Scientist: The target is a putative SUMO, a small ubiquitin-like modifier, from Eurotiales fungi. The site is the edge of its sheet and the adjoining helix.

Target sequence: MADTSGDGAVAPVEHLNIKVTDNHNEVFFKIKRTTQLKKLMDAFCERQGKQASTVRFLFDGTRVRPEDSPDTLDMQDGDTLEVHQEQIGG

Starting minibinder, 69 residues: SIMRIIVVIAPDPRLRRKLERLARKYGIVVVGPMPAGPDIFLIVATRSDRARRAFLAEAREVLEEEDRQ

A model of the two together, with the target as the first chain:
Amino acid sequence: MADTSGDGAVAPVEHLNIKVTDNHNEVFFKIKRTTQLKKLMDAFCERQGKQASTVRFLFDGTRVRPEDSPDTLDMQDGDTLEVHQEQIGG
Amino acid sequence: SIMRIIVVIAPDPRLRRKLERLARKYGIVVVGPMPAGPDIFLIVATRSDRARRAFLAEAREVLEEEDRQ
Repeated sequence: MADTSGDGAVAPVEHLNIKVTDNHNEVFFKIKRTTQLKKLMDAFCERQGKQASTVRFLFDGTRVRPEDSPDTLDMQDGDTLEVHQEQIGG
Repeated sequence: SIMRIIVVIAPDPRLRRKLERLARKYGIVVVGPMPAGPDIFLIVATRSDRARRAFLAEAREVLEEEDRQ
């Protein structure tokens, strides 16, 4: 049986609050579970004056792809995405 | 004193006006709409974490009302 313990609680909440943070800023997004995270990432970059190619977004240490959504990453209300500088020329 | 930015997807102009009024009710600054392809985001900002929490809680009710159309 599976997993009625905490982790298996897929949130029925349609709109999630997602915190996006870098070393200096926090931005709170209210998006649907089905919203492509590309929209969130583009909005964050536009708001912060960054080009998308210069940063990467991580959820639980894993790189977020443009086609991901809260559903595909199994995110819950209040979850956090971390923004890190892309290693350019590395 | 940290500035908190709040972004809500709000393509419908009536929905945006409702959310803007809600933000102003809590003293939250309306930065404005930001178009992003087929979507329009409403951006608001506040230094008050209490205002942020209150706004997001009531914004849920506004969005649920919109969904009932």

How do they meet?

Colleague: The binder's first strand pairs with target F28 and K30, its other strands reach the target helix around K39 and A43, and its second helix lies over the sheet. All structures and binding effects here come from computation, not measurement.

Scientist: Does binder mutation V7E weaken or strengthen the association?

Colleague: It weakens it greatly, by prediction. Binder V7, in the first strand, rests against target F29 and makes backbone hydrogen bonds with target F28 and K30. With glutamate, no reliable bound arrangement emerges, perhaps because burying a charge there is costly.

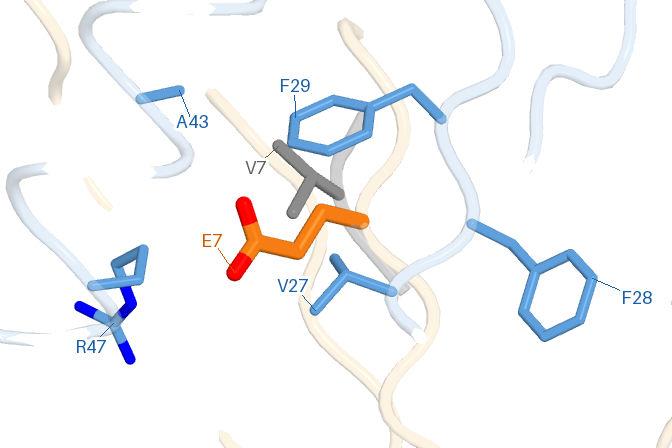
V7E with target V27, F28, F29, A43 and R47; close-ups show the old side chain gray, the new orange and target residues blue. These views use one predicted model apiece and draw its polar contacts as dashes; some don't hold up in repeat predictions, and the text doesn't count them.

Scientist: Is F41S likely to make the binder stickier?

Colleague: No, it is predicted to be far less sticky. Binder F41, in the third strand, covers target K39 and A43. The serine design has no dependable placement, which suggests that a small polar group cannot replace the ring's broad nonpolar surface.

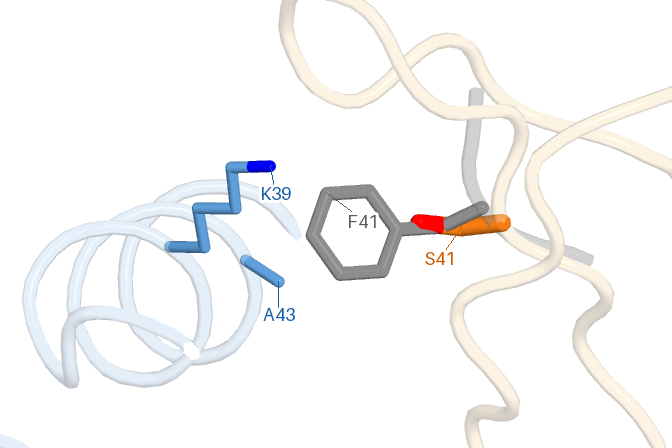
F41S with target K39 and A43.

Scientist: Rate V7N as a modification to binding.

Colleague: Very harmful, the prediction says. Asparagine also leaves the complex unresolved, so charge alone cannot explain V7E. Valine's nonpolar, branched side chain probably suits both the strand and its contact with target F29. The start remains the running best.

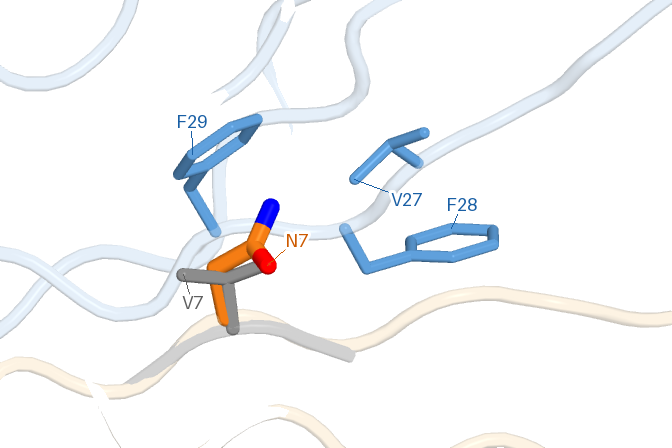
V7N laid onto the earlier design's pose, with target V27, F28 and F29.

Scientist: Where does R4E land relative to the running best?

Colleague: Above it in predicted binding, so R4E is carried forward. Arginine and glutamate at this first-strand position both lean on target F28, and the contacts do not explain the gain.

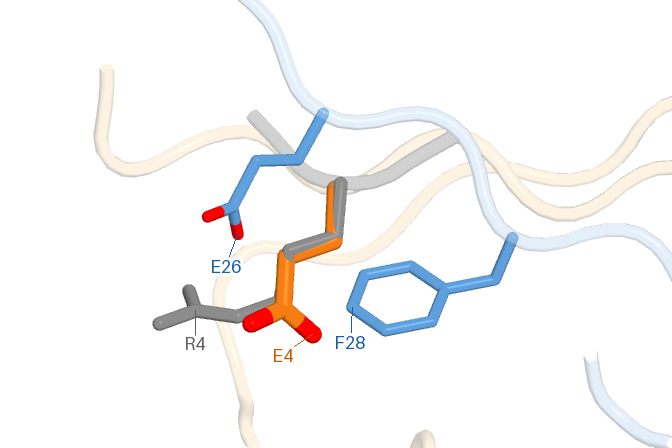
R4E with target E26 and F28.

Scientist: Does D67K weaken or strengthen the association?

Colleague: It sharply weakens the computed association. In the running best, binder D67, late in the second helix, hydrogen-bonds to target H15. Lysine yields no trustworthy pose. Its length and reversed charge may suit neither that bond nor the nearby target K32.

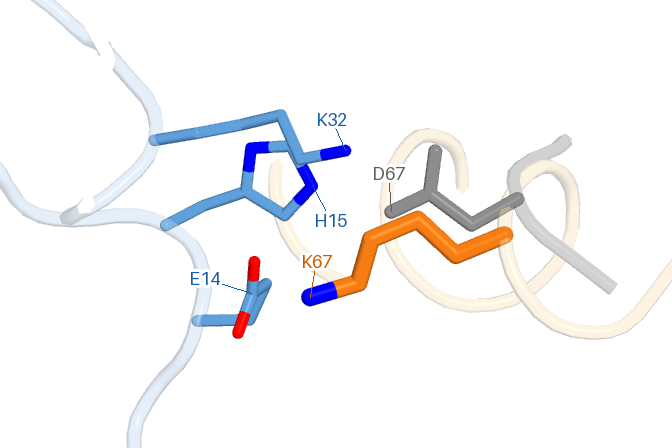
D67K laid onto the earlier design's pose, with target E14, H15 and K32.

Scientist: Is L63T likely to make the binder stickier?

Colleague: No, it is expected to be much less sticky. Binder L63, on the second helix, nestles against target H15 and K30. With threonine, the binder's position becomes uncertain. The shorter side chain may fail to reach them, and it is also less comfortable in helices.

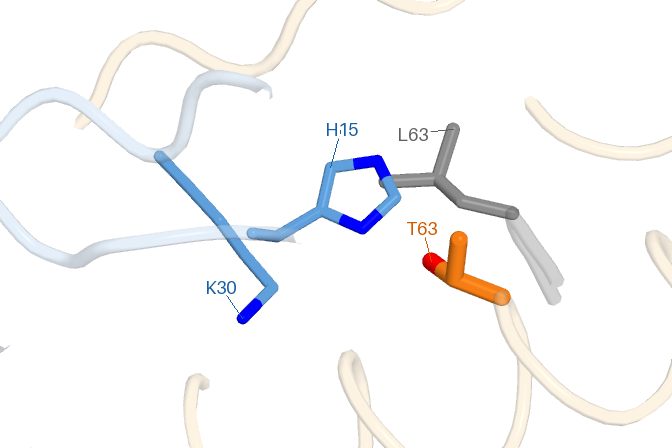
L63T with target H15 and K30.

Scientist: How would you rate L63Y?

Colleague: Neutral, by prediction, so leucine stays. Tyrosine keeps the contacts with target H15 and K30, suggesting that sufficient bulk matters here. Binder I9 gains a backbone hydrogen bond with target K30, and binder A59 now touches that lysine. Meanwhile, hydrogen bonds from binder L56 to target K30 and binder D67 to target H15 disappear.

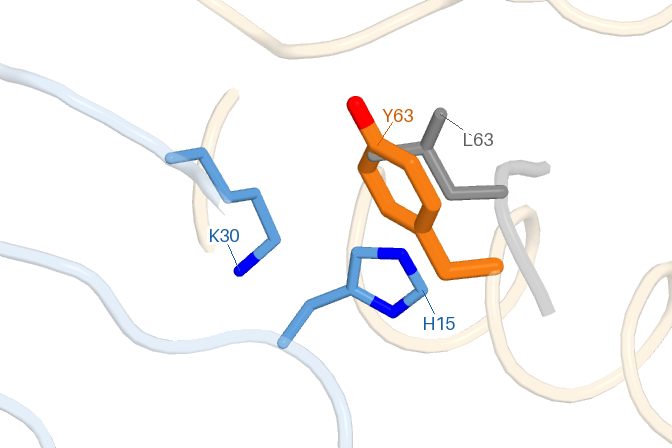
L63Y with target H15 and K30.

Scientist: Where does P33G land?

Colleague: Far above the running best in the predictions, so it joins R4E. Neither residue at this second-strand position keeps a steady contact with the target, but the first strand rearranges. Binder E4 takes over the backbone bond to target F28 from binder I5 and forms a salt bridge with target R47. Binder M3 replaces E4 against target F28, and I5 leaves target V27.

Proline restricts the backbone and lacks the amide hydrogen used in strand pairing. Removing it plausibly lets the binder's sheet settle against the target with its pairing shifted by one residue.

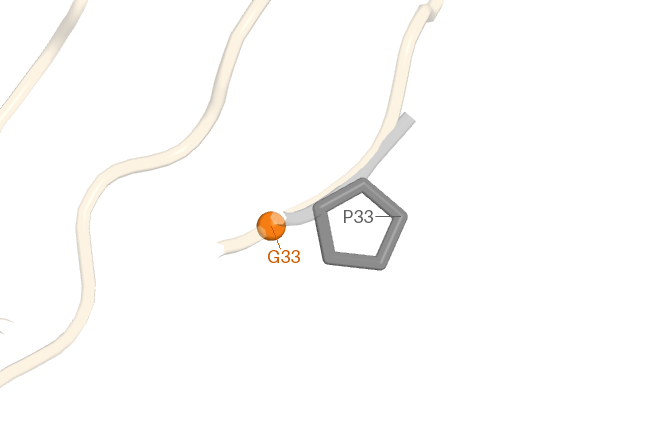
P33G, with no target residue close enough to draw.

Scientist: Does A59L weaken or strengthen the association?

Colleague: It weakens it, as modelled. Either side chain reaches target K30 from the second helix. With leucine, however, binder L56 loses target N17 and K30, and binder R60 loses target V13. The extra bulk may prop the helix away from the sheet.

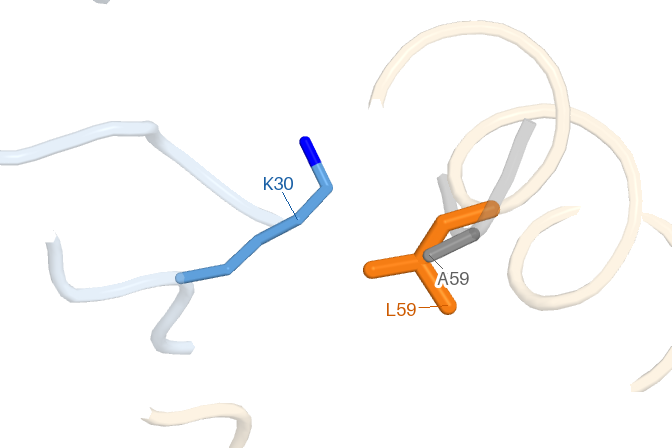
A59L with target K30.

Scientist: Is F41Y likely to make the binder stickier?

Colleague: No, the prediction is less sticky. Tyrosine still covers target K39 and A43 and adds a hydrogen bond to the K39 backbone. Binder D39 gains a salt bridge with target K39, while binder A59 loses target K30. The contacts give no clear reason, though the hydroxyl may cost more to bury than its bond repays.

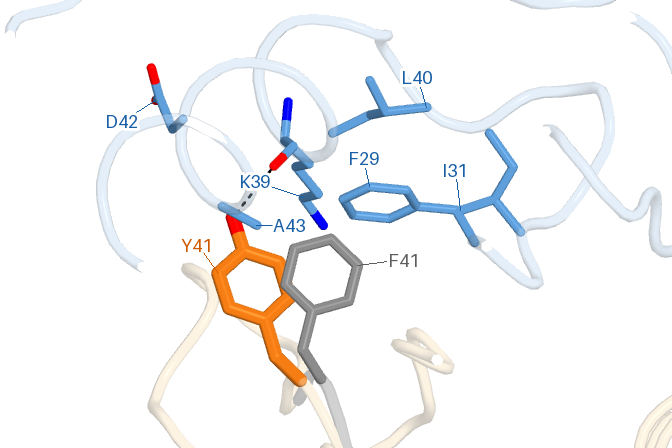
F41Y with target F29, I31, K39, L40, D42 and A43.

Scientist: Rate L56H as a modification to binding.

Colleague: Harmful, according to the prediction. Binder L56, on the second helix, lies against target N17 and K30. Histidine keeps both and hydrogen-bonds to N17, and binder D39 again pairs with target K39. Despite those additions, leucine's nonpolar surface may fit better along the lysine's hydrocarbon stem.

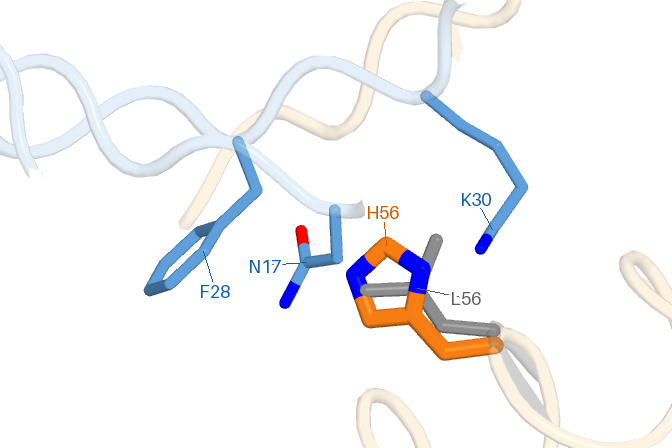
L56H with target N17, F28 and K30.

Scientist: Where does I5L land relative to the running best?

Colleague: Below it in computed binding. Binder I5 now only grazes target F28, and leucine makes fuller contact, so that does not account for the drop. Isoleucine branches close to the backbone and may support the first strand better.

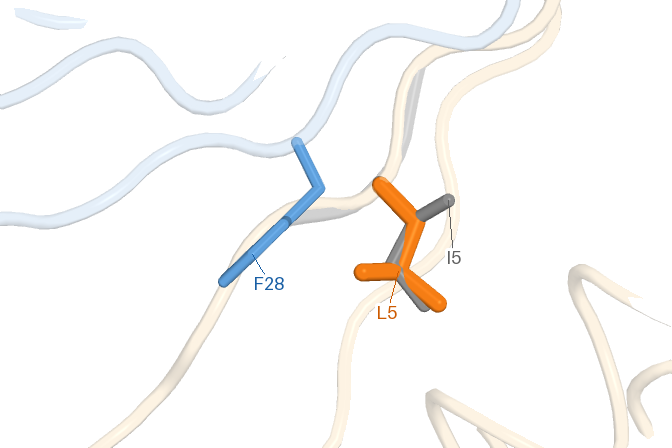
I5L with target F28.

Scientist: Does A36V weaken or strengthen the association?

Colleague: It is predicted to do neither, so alanine stays. Binder A36, in the second strand, just brushes target K39. Valine sits more fully against it, and binder D39 gains a salt bridge to the same lysine, without evident benefit.

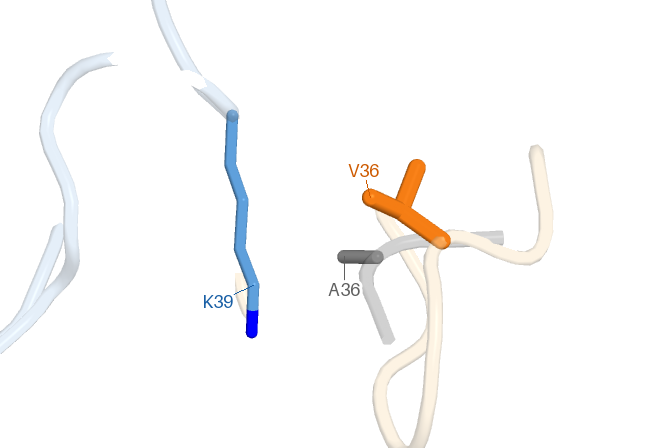
A36V with target K39.

Scientist: Is V8E likely to make the binder stickier?

Colleague: Yes, it is predicted to be stickier, and it joins R4E and P33G. Binder V8, in the first strand, has a backbone bond with target K30 and touches target I31. Glutamate retains both, extends along target K32 and T35, and hydrogen-bonds to T35 and the K32 backbone. Those polar partners probably compensate for bringing a carboxylate into the interface. Elsewhere, binder F41 gains target I31, and binder R60 loses target V13.

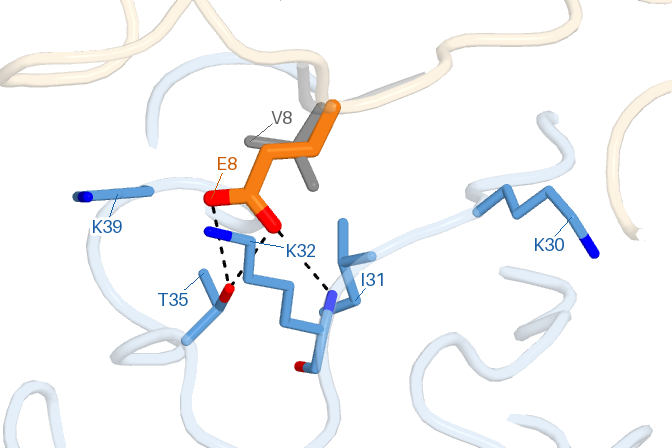
V8E with target K30, I31, K32, T35 and K39.

Scientist: How would you rate R52V?

Colleague: Neutral in the predictions, so arginine stays. Both residues meet target F28 from the second helix, and with valine, binder I5 and L56 also close against that ring. The positive charge appears dispensable.

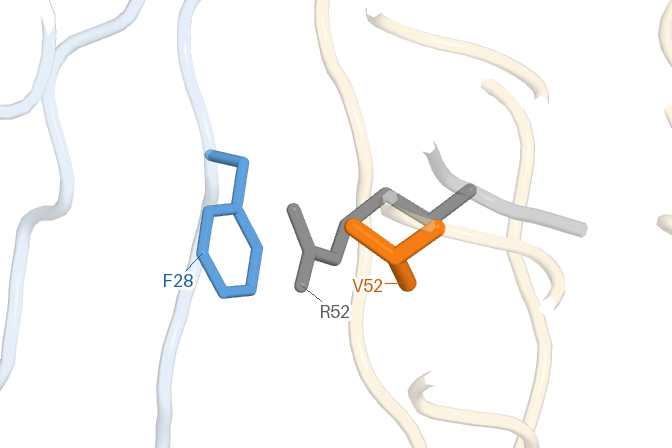
R52V with target F28.

Scientist: Where does E8L land?

Colleague: Far below the running best, as computed. Leucine cannot make glutamate's side-chain hydrogen bonds to target T35 and the K32 backbone, and no convincing complex emerges. Valine lacks those bonds too yet has a defined pose, so leucine's shape may also fit poorly.

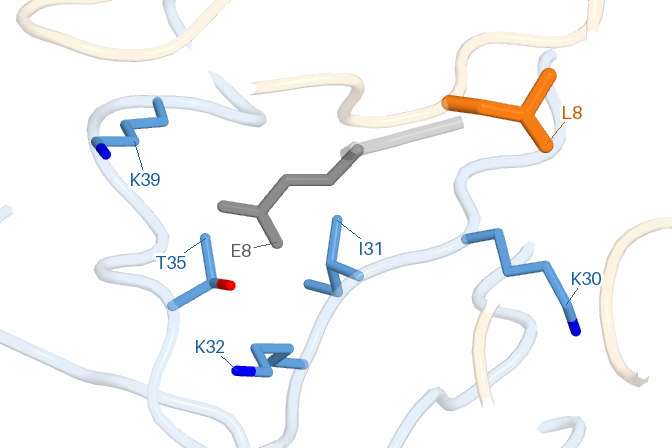
E8L with target K30, I31, K32, T35 and K39.

Scientist: Does M34S weaken or strengthen the association?

Colleague: It weakens the predicted association. Binder M34 reaches from the second strand to target A43, whereas serine makes no lasting contact. Binder F41 also loses target I31, and binder D39 loses its salt bridge with target K32, although binder R60 gains one with target E14. Methionine's long nonpolar chain probably helps seat the binder against the target helix.

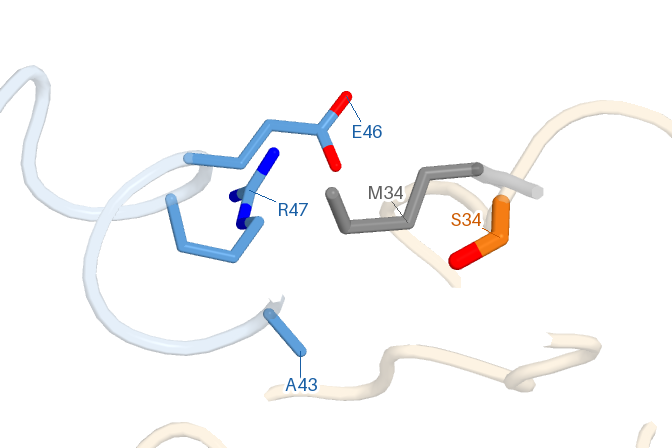
M34S with target A43, E46 and R47.

Scientist: Which design ranks highest overall?

Colleague: The one carrying R4E, V8E and P33G. Its predicted binding is far better than the start's, and its interface is modelled with confidence.

Its sequence: SIMEIIVEIAPDPRLRRKLERLARKYGIVVVGGMPAGPDIFLIVATRSDRARRAFLAEAREVLEEEDRQ

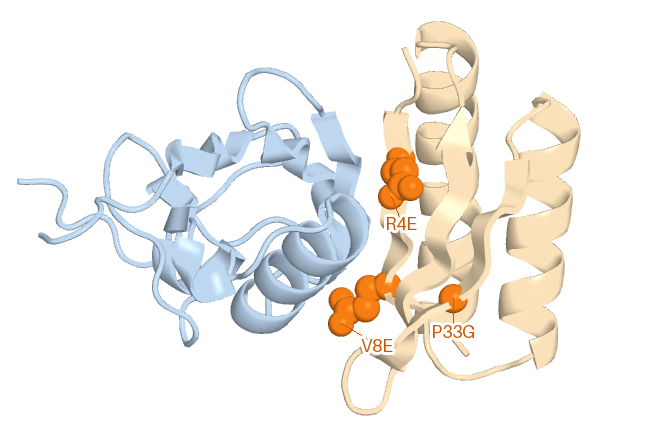
The whole final complex, target pale blue and binder pale orange, with side chains that differ from the start as orange spheres.

Scientist: What does this target want from a binder?

Colleague: The predictions favor a strand paired with target F28 and K30, here through binder E4, I6 and E8. Its middle is nonpolar, with I6 against target V27 and F29 and V7 against target K30. The flanking glutamates have polar partners: target R47 for E4, and target T35 and the K32 backbone for E8. Isoleucine is preferred to leucine at binder position 5, and glycine strongly to proline at 33, away from the interface.

Against the target helix, they favor large nonpolar side chains, binder M34 and F41. Around target K30, they favor leucine at binder position 56, a small alanine at 59, and leucine or tyrosine at 63. Binder positions 36 and 52 tolerate valine.

They argue against glutamate or asparagine at binder position 7, at least in the starting arrangement, and against leucine at 8, lysine at 67, and small polar residues at 34, 41 or 63. They also disfavor histidine at 56 and tyrosine at 41, even though each adds a hydrogen bond.